Mutations in a nanobody directed at a bacterial 3-oxoacyl-(acyl-carrier-protein) reductase

Target sequence: MRARGWGRIVNISSVAARTAGVVGVHYNAAKAGLEGLTRGYAARLASAGITVNAIAPGPIDTDMAEPLRHTEAFKRIPVGRLGAPTEVAQAVLMVLANAFLTGQTIGVNGGVRLD

Starting nanobody sequence: QVQLQESGGGSVQAGGSLTLSCAASGYKIRGSADGWFRQAPGKENEGVAAIFSDGNITTYADSVKGRFTISRDNAKDTVYLRMNSLKPEDTAIYYCASLIMDQKEGEFGIYWGQGTQVTVSS

Predicted complex (target, then binder):
């Protein structure tokens, strides 16, 4: 839930919003739609002092990512490793602190997708 | 479902101290980061302090560095903000946030408290 007097909305997207990914087409559609909502709400809420952004993580080191650790697939990530959950958290904190940053999707993906 | 509750706010004279608490309840919590934010009257929202899950990394806004200390007690699922040498400029509504990566689903969640008022009189 967003703090009403706070004026910061952060949506969590995925690199799969703009790539095929591996989860499924409904996930692609949901995350792409969320990025569209981010732009629409950012434009409409800006005059109220509310920012709306999306963070789009790529491959992050979680239990879900365990199979990748035992393959060479992580070498296709340009930075050469999975991201840490704390690295995603750093991006969220930056977006929450910046009143001029709105309507943007920020990729945190180790270079898997270049925008 | 993670729910966050702030406490410890109130009124204090300039130079005084307060400690804010942010207690988490609901689903078992393992935050990637926890943070404090504030909004002063007529001002934009400001990040105050953050603590990351490794427990050794903290960050502070320049305006509070050396005066405020963030800490975390994992046994109590509680994050603290110790505020010393308070100034009238520190008057604001303070909000805690918990940033959590779900290990099973790989999804990231952001959870907020309701806010607690801190008022510093000159």
């Amino acid at each position: 839930m967003r703090a009403r007097g706070w004026g910061r909305i952060v949506n969590i997207s995925s690199v799969a919003a703009r790539t095929a990914g591996v989860v499924g087409v409904h996930y692609n559609a949901a995350k792409a739609g969320l990025e569209g909502l981010t732009r629409g709400y950012a434009a409409r809420l800006a005059s109220a002092g509310i920012t709306v952004n999306a963070i789009a993580p790529g491959p992050i080191d979680t239990d879900m990512a365990e199979p990748l650790r035992h393959t060479e697939a992580f070498k296709r990530i340009p930075v050469g490793r999975l991201g840490a959950p704390t690295e995603v958290a750093q991006a969220v904190l930056m977006v929450l602190a910046n009143a001029f940053l709105t309507g943007q999707t920020i990729g945190v993906n180790g270079g898997v997708r270049l925008d | 479902q993670v729910q966050l509750q702030e406490s410890g706010g109130g009124s204090v004279q300039a130079g005084g101290s307060l400690t804010l608490s942010c207690a988490a309840s609901g689903y078992k919590i393992r935050g990637s980061a926890d943070g404090w934010f504030r909004q002063a009257p007529g001002k934009e929202n400001e990040g105050v302090a953050a603590i990351f899950s490794d427990g050794n990394i903290t960050t502070y806004a320049d305006s509070v560095k050396g005066r405020f200390t963030i800490s975390r007690d994992n046994a109590k699922d509680t994050v603290y903000l110790r505020m010393n040498s308070l100034k009238p400029e520190d008057t604001a509504i303070y909000y805690c946030a918990s940033l959590i990566m779900d290990q099973k689903e790989g999804e990231f969640g952001i959870y907020w408290g309701q806010g607690t008022q801190v008022t510093v009189s000159s």

Residues were numbered sequentially along each chain, without an antibody numbering scheme. The site centred on a largely nonpolar target helix running from Pro85 to Ala97. Around it lay the target's Trp6, Val10 and Ile12, a stretch from Pro57 to Met64, and the polar pair Tyr27 and Lys31. The binder met this surface with all three CDR loops and part of its framework. All structures and binding changes were computed by a model, and none was measured.

The first trial examined tyrosine in place of Ile110, in CDR3 of the starting design. Predicted binding was greatly diminished. Isoleucine had packed against target Val10 and Val92, whereas the variant could not be docked reliably. A bulky ring bearing a hydroxyl probably fitted poorly between these aliphatic side chains, and the starting design remained the current lead.

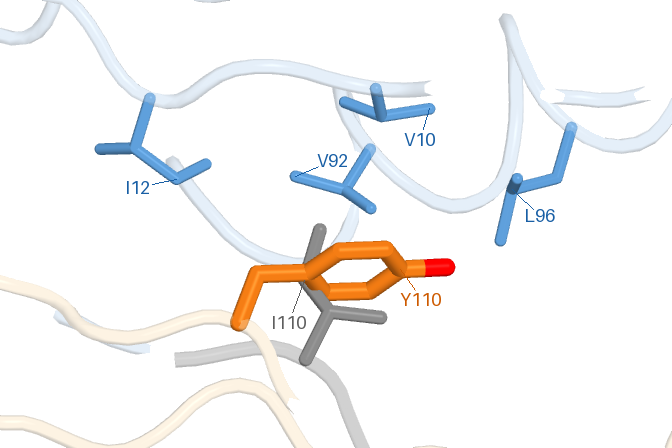
Tyrosine (orange, new) in place of Ile110 (gray, old), with target Val10, Ile12, Val92 and Leu96 (blue). Here and below, any dashes link polar atoms that lie close in one sampled model; some don't hold up in repeat predictions, and the text doesn't count them.

The next variant carried glycine in place of Leu99, lysine in place of Gln103 and histidine in place of Phe108, all in CDR3. It was predicted to be a much weaker binder than the current lead. Leu99 and Phe108 had covered the target helix around Ala89 and Val92, while Gln103 had hydrogen-bonded to the backbone of target Asp63 and Met64. No dependable pose emerged. Loss of nonpolar surface was a plausible cause, although the mutations could not be separated.

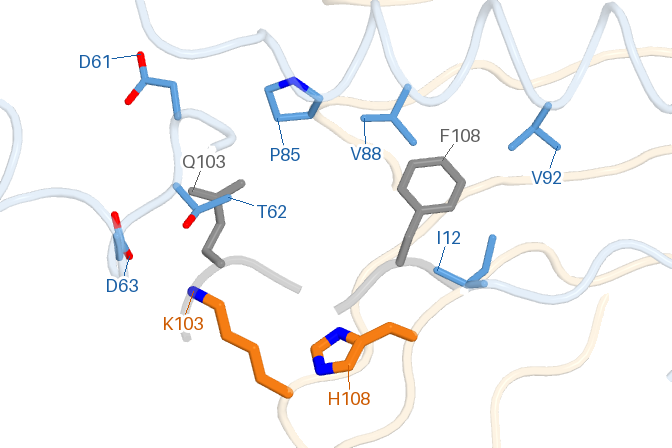
Histidine in place of Phe108 and lysine in place of Gln103, overlaid on the earlier pose near target Ile12, Asp63 and Val88.

Valine in place of Ala33 in CDR1, lysine in place of Leu99 and leucine in place of Ile110 together made the binder far inferior to the current lead in predicted binding. Ala33 had only grazed the target, but the other two residues had flanked target Val92. The variant's placement was uncertain, perhaps because lysine brought a charge onto a nonpolar patch.

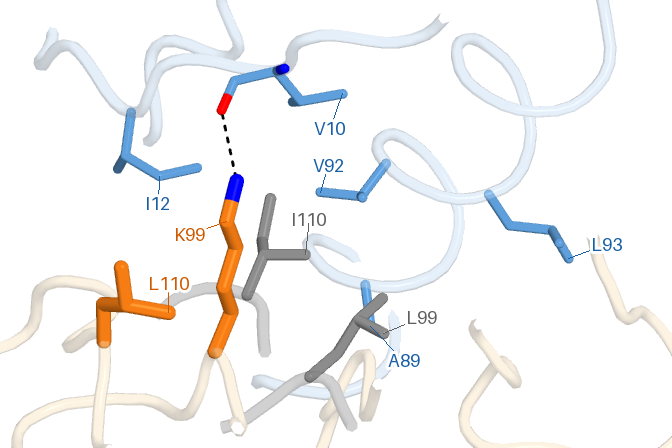
Lysine in place of Leu99 and leucine in place of Ile110, with target Val10, Ala89, Val92 and Leu93.

In the calculations, serine in place of Ala33, threonine in place of Leu99 and arginine in place of Lys104 appeared to compromise binding severely. Again no trustworthy complex was obtained. Lys104 had been peripheral, near target Met64, whereas the other mutations put hydroxyls beside target Ala89 and Leu93, where they may have lacked hydrogen-bond partners.

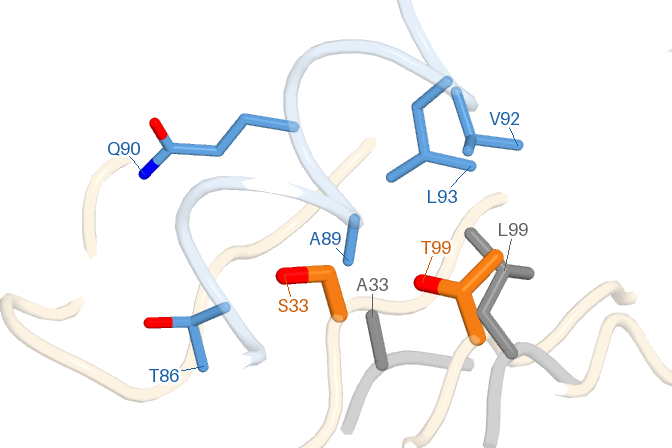
Threonine in place of Leu99 and serine in place of Ala33, with target Ala89, Val92 and Leu93.

The model suggested that valine in place of Leu99 enhanced recognition of the target. Valine kept the packing against target Ala89, Val92 and Leu93. Binder Ala33 now also rested on the helix, and binder Ser32 gained a backbone hydrogen bond with target Thr86, although binder Glu44 lost its salt bridge to target Arg8. A shorter side chain that was still nonpolar may have let CDR1 settle closer. This variant became the current lead.

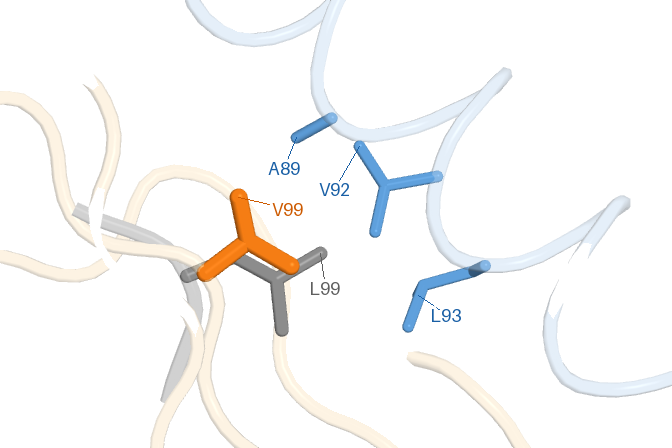
Valine in place of Leu99, with target Ala89, Val92 and Leu93.

The binder bearing leucine in place of Gly106 underperformed the current lead in the predictions. Glycine had scarcely reached target Thr62, and leucine added packing on target Pro57 and Ile60. However, binder Met101 lost contact with that isoleucine, and binder Glu107 lost its salt bridge to target Lys31. The new side chain may have displaced its CDR3 neighbours, and glycine was retained.

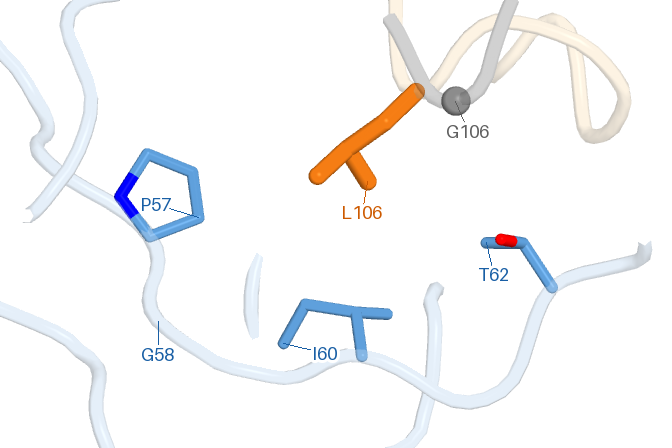
Leucine in place of Gly106, with target Pro57, Ile60 and Thr62.

Leucine in place of Ser32, in CDR1, was examined next, and predicted binding was enhanced. Serine had touched target Pro85 and formed the backbone hydrogen bond with Thr86. Leucine gave up that bond but packed across target Pro85, Thr86 and Ala89, while binder Asp54 gained a hydrogen bond to the threonine. Fuller coverage of the start of the helix probably helped, and the mutation was carried forward.

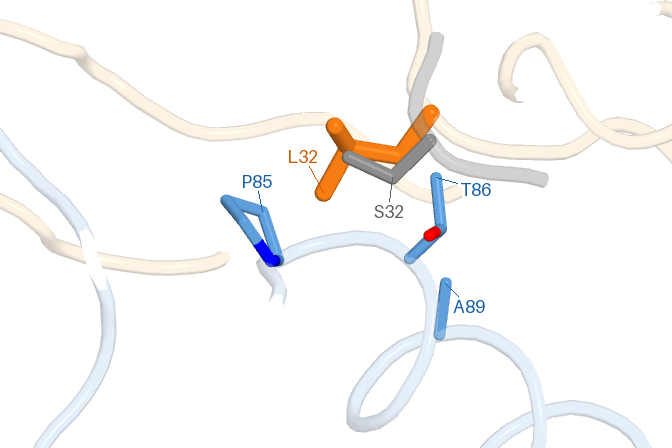
Leucine in place of Ser32, with target Pro85, Thr86 and Ala89.

With methionine in place of Glu105, the nanobody was predicted to bind about as effectively as the current lead. Both side chains merely brushed target Met64, so charge seemed to matter little at this edge. The mutation was not kept.

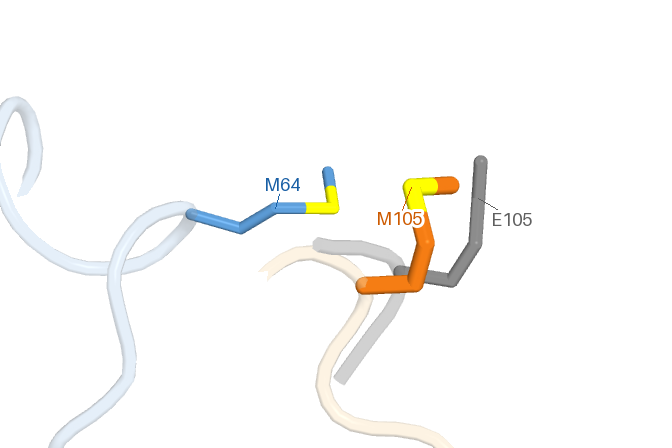
Methionine in place of Glu105, with target Met64.

Methionine in place of Ala33, methionine in place of Val99 and tyrosine in place of Gln103 yielded a binder expected to be far inferior to the current lead. Met33 stayed on target Leu93, and Tyr103 reached target Pro85 and the Asp63 backbone. Met99 shifted from target Leu93 toward Val88, and binder Leu32 lost its packing on target Thr86 and Ala89. The added bulk may have lifted CDR1 off the helix.

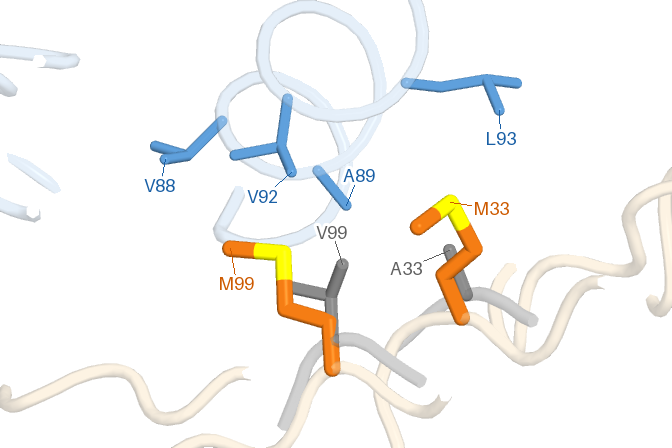
Methionine in place of both Val99 and Ala33, with target Val88, Ala89, Val92 and Leu93.

According to the model, alanine in place of Phe108 appeared to compromise binding heavily. The ring had spanned target Ile12, Pro85 and Val88, whereas alanine reached only Ile12. Binder Met101 picked up contact with target Val88, evidently without compensating. This single mutation suggested that the hollow needed a large nonpolar group.

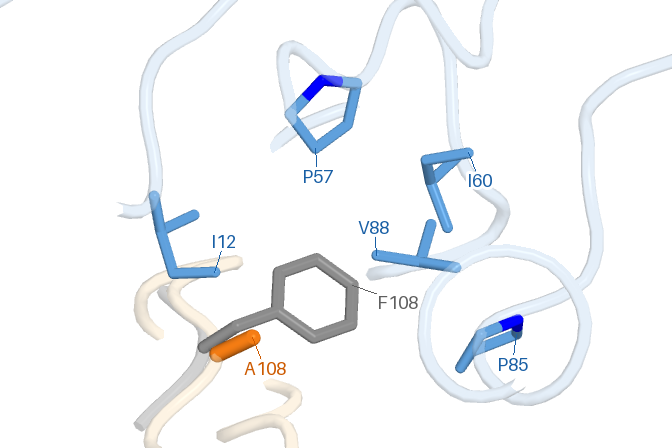
Alanine in place of Phe108, with target Ile12, Pro85 and Val88.

The model indicated that tyrosine in place of Phe52 in CDR2, aspartate in place of Gln103 and serine in place of Glu105 jointly enhanced recognition. Tyrosine preserved the ring's packing on target Gln90 and Leu93, Asp103 remained marginal, and Ser105 made no lasting contact. Framework Asn45 gained packing on target Trp6, but these small differences did not clearly explain the result. All three mutations entered the current lead.

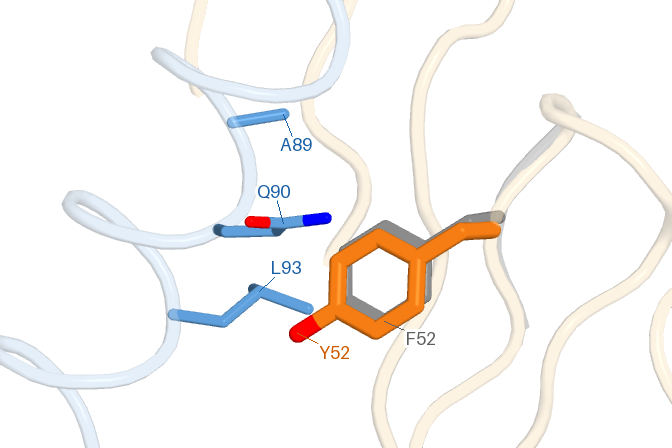
Tyrosine in place of Phe52, with target Ala89, Gln90 and Leu93.

The binder bearing tryptophan in place of Leu32, asparagine in place of Asp34 and proline in place of Tyr52 fell far short of the current lead in predicted binding. Tryptophan made a backbone hydrogen bond with target Thr86 but missed Ala89, and position 34 stayed peripheral. Proline lost target Leu93, and binder Asp54 let go of target Thr86. Proline may have distorted CDR2, though its effect was not isolated.

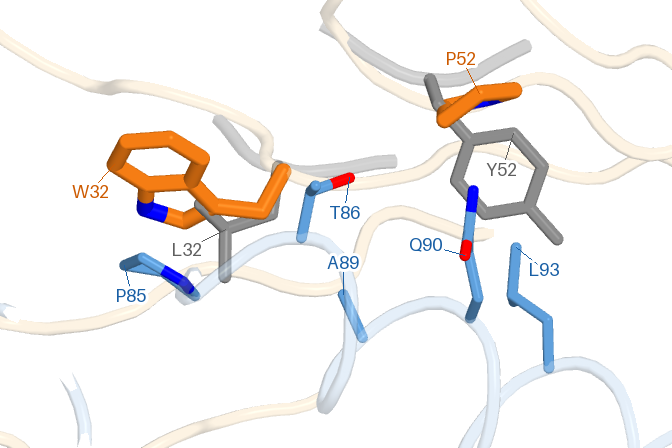
Tryptophan in place of Leu32 and proline in place of Tyr52, with target Thr86, Ala89, Gln90 and Leu93.

The following trial examined arginine in place of Ile57 in CDR2, valine in place of Met101 and valine in place of Ile110. Predicted binding was enhanced. Arginine came only lightly against target Thr86 and Gln90. Val101 gave up packing on target Thr62 and Pro85, and Val110 kept target Val92 but lost Val10 and Ile12. Meanwhile, binder Asp103 formed backbone hydrogen bonds with target Asp63 and Met64, and binder Glu107 hydrogen-bonded to target Tyr27. The smaller side chains may have let CDR3 seat better, and the set was adopted.

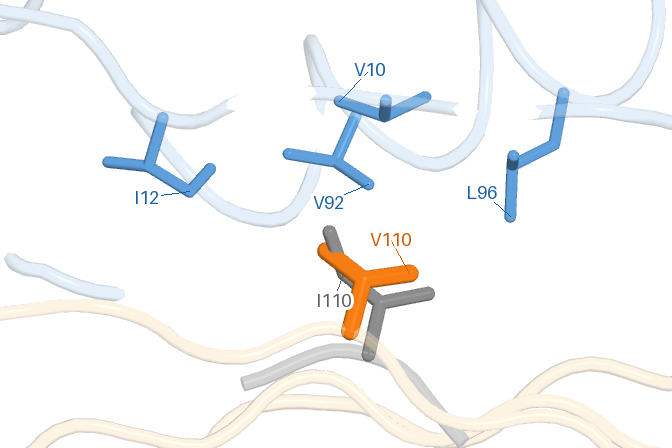
Valine in place of Ile110, with target Val10, Ile12, Val92 and Leu96.

A variant with tryptophan in place of Leu32, methionine in place of Val99 and asparagine in place of Asp103 was computed to be a much weaker binder than the current lead. Asparagine removed a like-charge pairing with target Asp63 but lost the backbone bond to Met64. Trp32 again missed target Ala89, and Met99 again missed target Leu93, suggesting that larger residues fitted this helix face poorly.

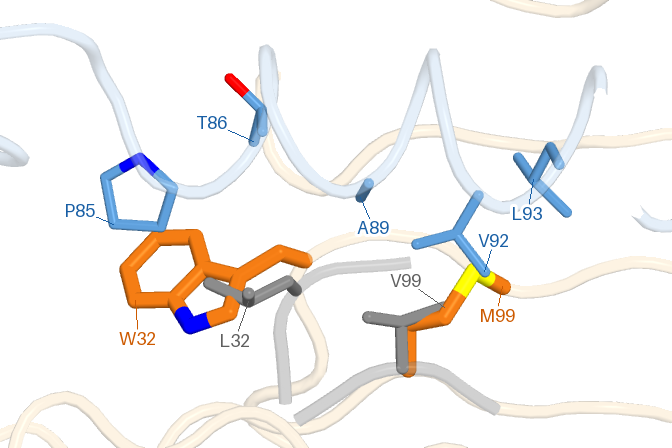
Methionine in place of Val99 and tryptophan in place of Leu32, with target Pro85, Ala89, Val92 and Leu93.

Tyrosine in place of Leu32, lysine in place of Ser105 and tyrosine in place of Phe108 left the binder far inferior to the current lead in modelled binding. Tyr32 failed to pack on target Ala89, and Lys105 found no steady partner. Tyr108 retained target Ile12 and Val88 but lost Pro57, Ile60 and Pro85, possibly because the nonpolar hollow could not accommodate its hydroxyl.

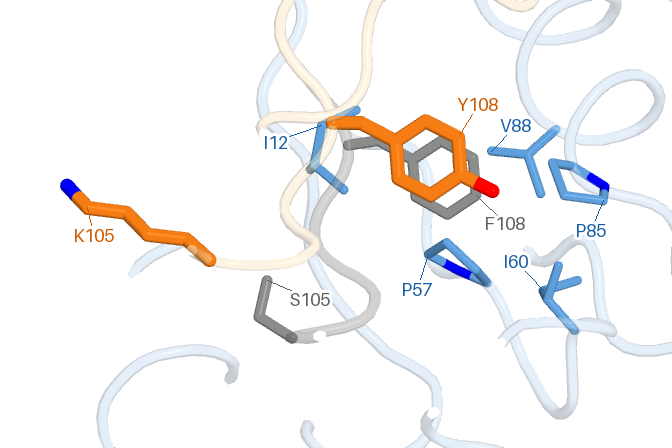
Tyrosine in place of Phe108 and lysine in place of Ser105, with target Ile12, Pro57, Ile60, Pro85 and Val88.

In the predictions, glutamate in place of Leu32, leucine in place of Ala50 and valine in place of Ser105 appeared to compromise binding. Glutamate lost target Ala89, and position 105 stayed at the rim. Leu50 gained packing on target Leu93 while framework Phe37 lost it, so the new contact may only have displaced an existing one.

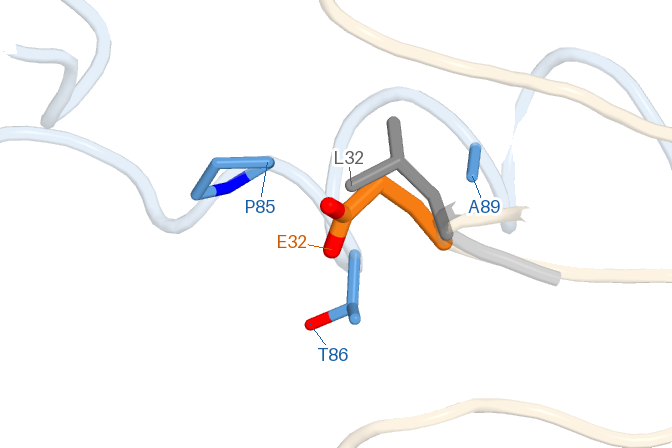
Glutamate in place of Leu32, with target Pro85, Thr86 and Ala89.

The model suggested that proline in place of Ala33, glycine in place of Val101 and isoleucine in place of Phe108 strongly hindered recognition. No reliable pose was found. Ala33 and Val101 had made only glancing contact, so removal of the ring from the hollow by target Ile12 was a likely contributor, although proline and glycine could also have altered the loops.

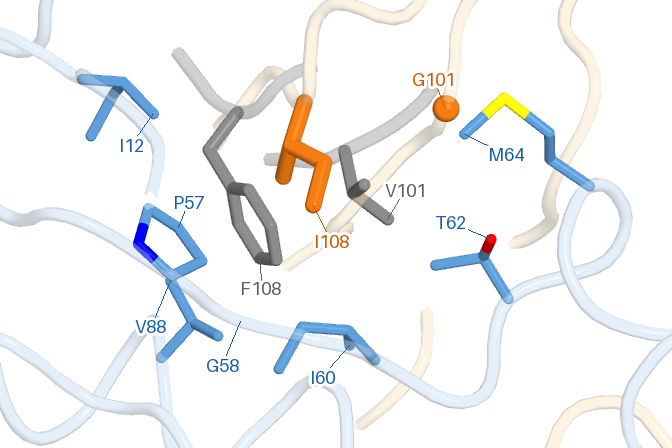
Isoleucine in place of Phe108 and glycine in place of Val101, with target Ile12, Pro57, Ile60, Thr62 and Val88.

The binder bearing leucine in place of Arg57, aspartate in place of Glu107 and tyrosine in place of Phe108 was predicted to underperform the current lead. Position 57 remained marginal, and Tyr108 again lost target Pro57, Ile60 and Pro85. Asp107 kept neither the hydrogen bond to target Tyr27 nor the salt bridge to Lys31, probably because its carboxylate had a shorter reach.

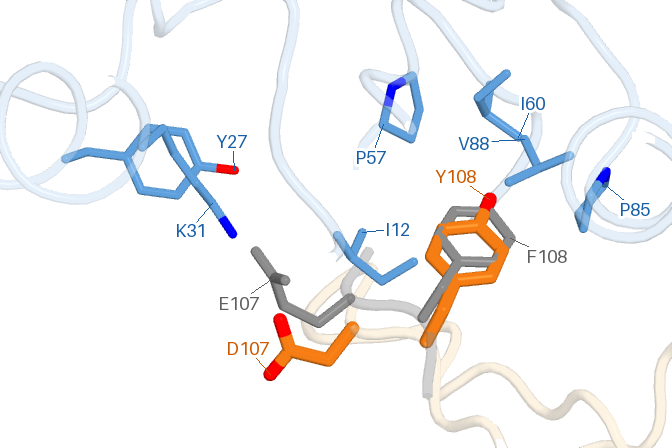
Tyrosine in place of Phe108 and aspartate in place of Glu107, with target Ile12, Tyr27, Lys31, Pro57 and Ile60.

Arginine in place of Val101 was also examined, and predicted binding was diminished. Arginine packed on target Thr62, which valine had hardly touched, but binder Asp103 lost its packing and backbone bond with target Asp63. The long, charged side chain may have pulled CDR3 out of register.

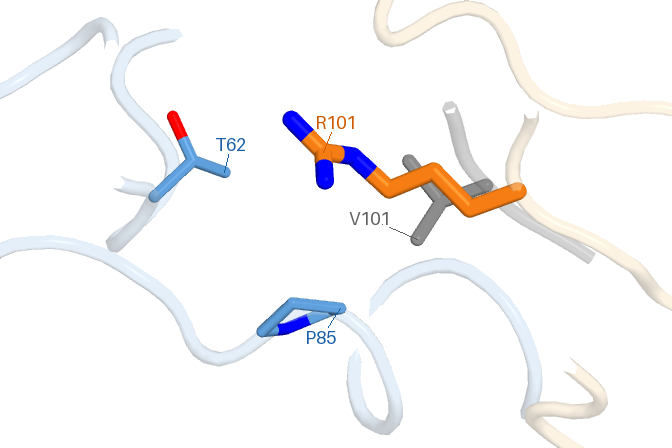
Arginine in place of Val101, with target Thr62 and Pro85.

The best design overall came from the thirteenth trial and carried Leu32, Tyr52, Arg57, Val99, Val101, Asp103, Ser105 and Val110. It was predicted to bind far better than the starting nanobody, with a confidently modelled interface.

Final nanobody sequence: QVQLQESGGGSVQAGGSLTLSCAASGYKIRGLADGWFRQAPGKENEGVAAIYSDGNRTTYADSVKGRFTISRDNAKDTVYLRMNSLKPEDTAIYYCASVIVDDKSGEFGVYWGQGTQVTVSS

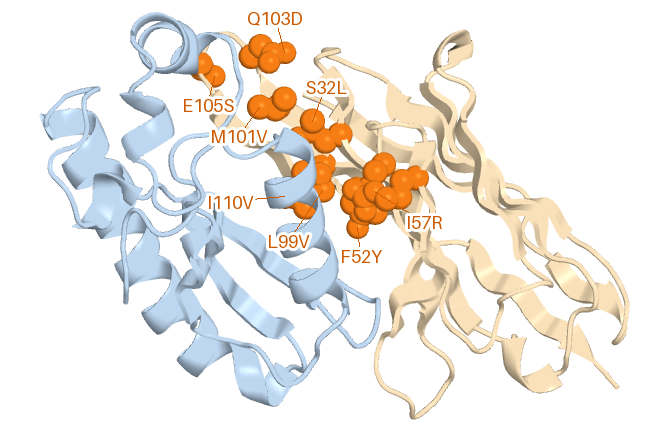
The final complex, with the target pale blue, the binder pale orange and side chains differing from the start as orange spheres.

Overall, the predictions favored close nonpolar coverage of the target helix. The best-supported binder residues were Phe108 in the hollow lined by target Ile12, Pro57, Ile60, Pro85 and Val88, a compact Val99 on target Ala89, Val92 and Leu93, and Leu32 across the start of the helix. A modest aliphatic residue at 110 and an aromatic ring at 52 extended this surface, while framework Phe37, Asn45, Tyr95 and Trp112, which were never varied, covered the region of target Trp6 and Leu96. At the polar edge, the favored design used Glu107 to reach target Tyr27 and Lys31, Asp54 to bond with target Thr86, and the backbone at 103 to pair with target Asp63 and Met64.

The predictions disfavored tyrosine at binder position 110, leucine at 106, arginine at 101 and alanine at 108. On weaker evidence from combined mutations, they also argued against aromatic or charged residues at 32, long or polar residues at 99, and other replacements for Phe108. Added contacts tended not to help when they displaced those of neighbouring residues.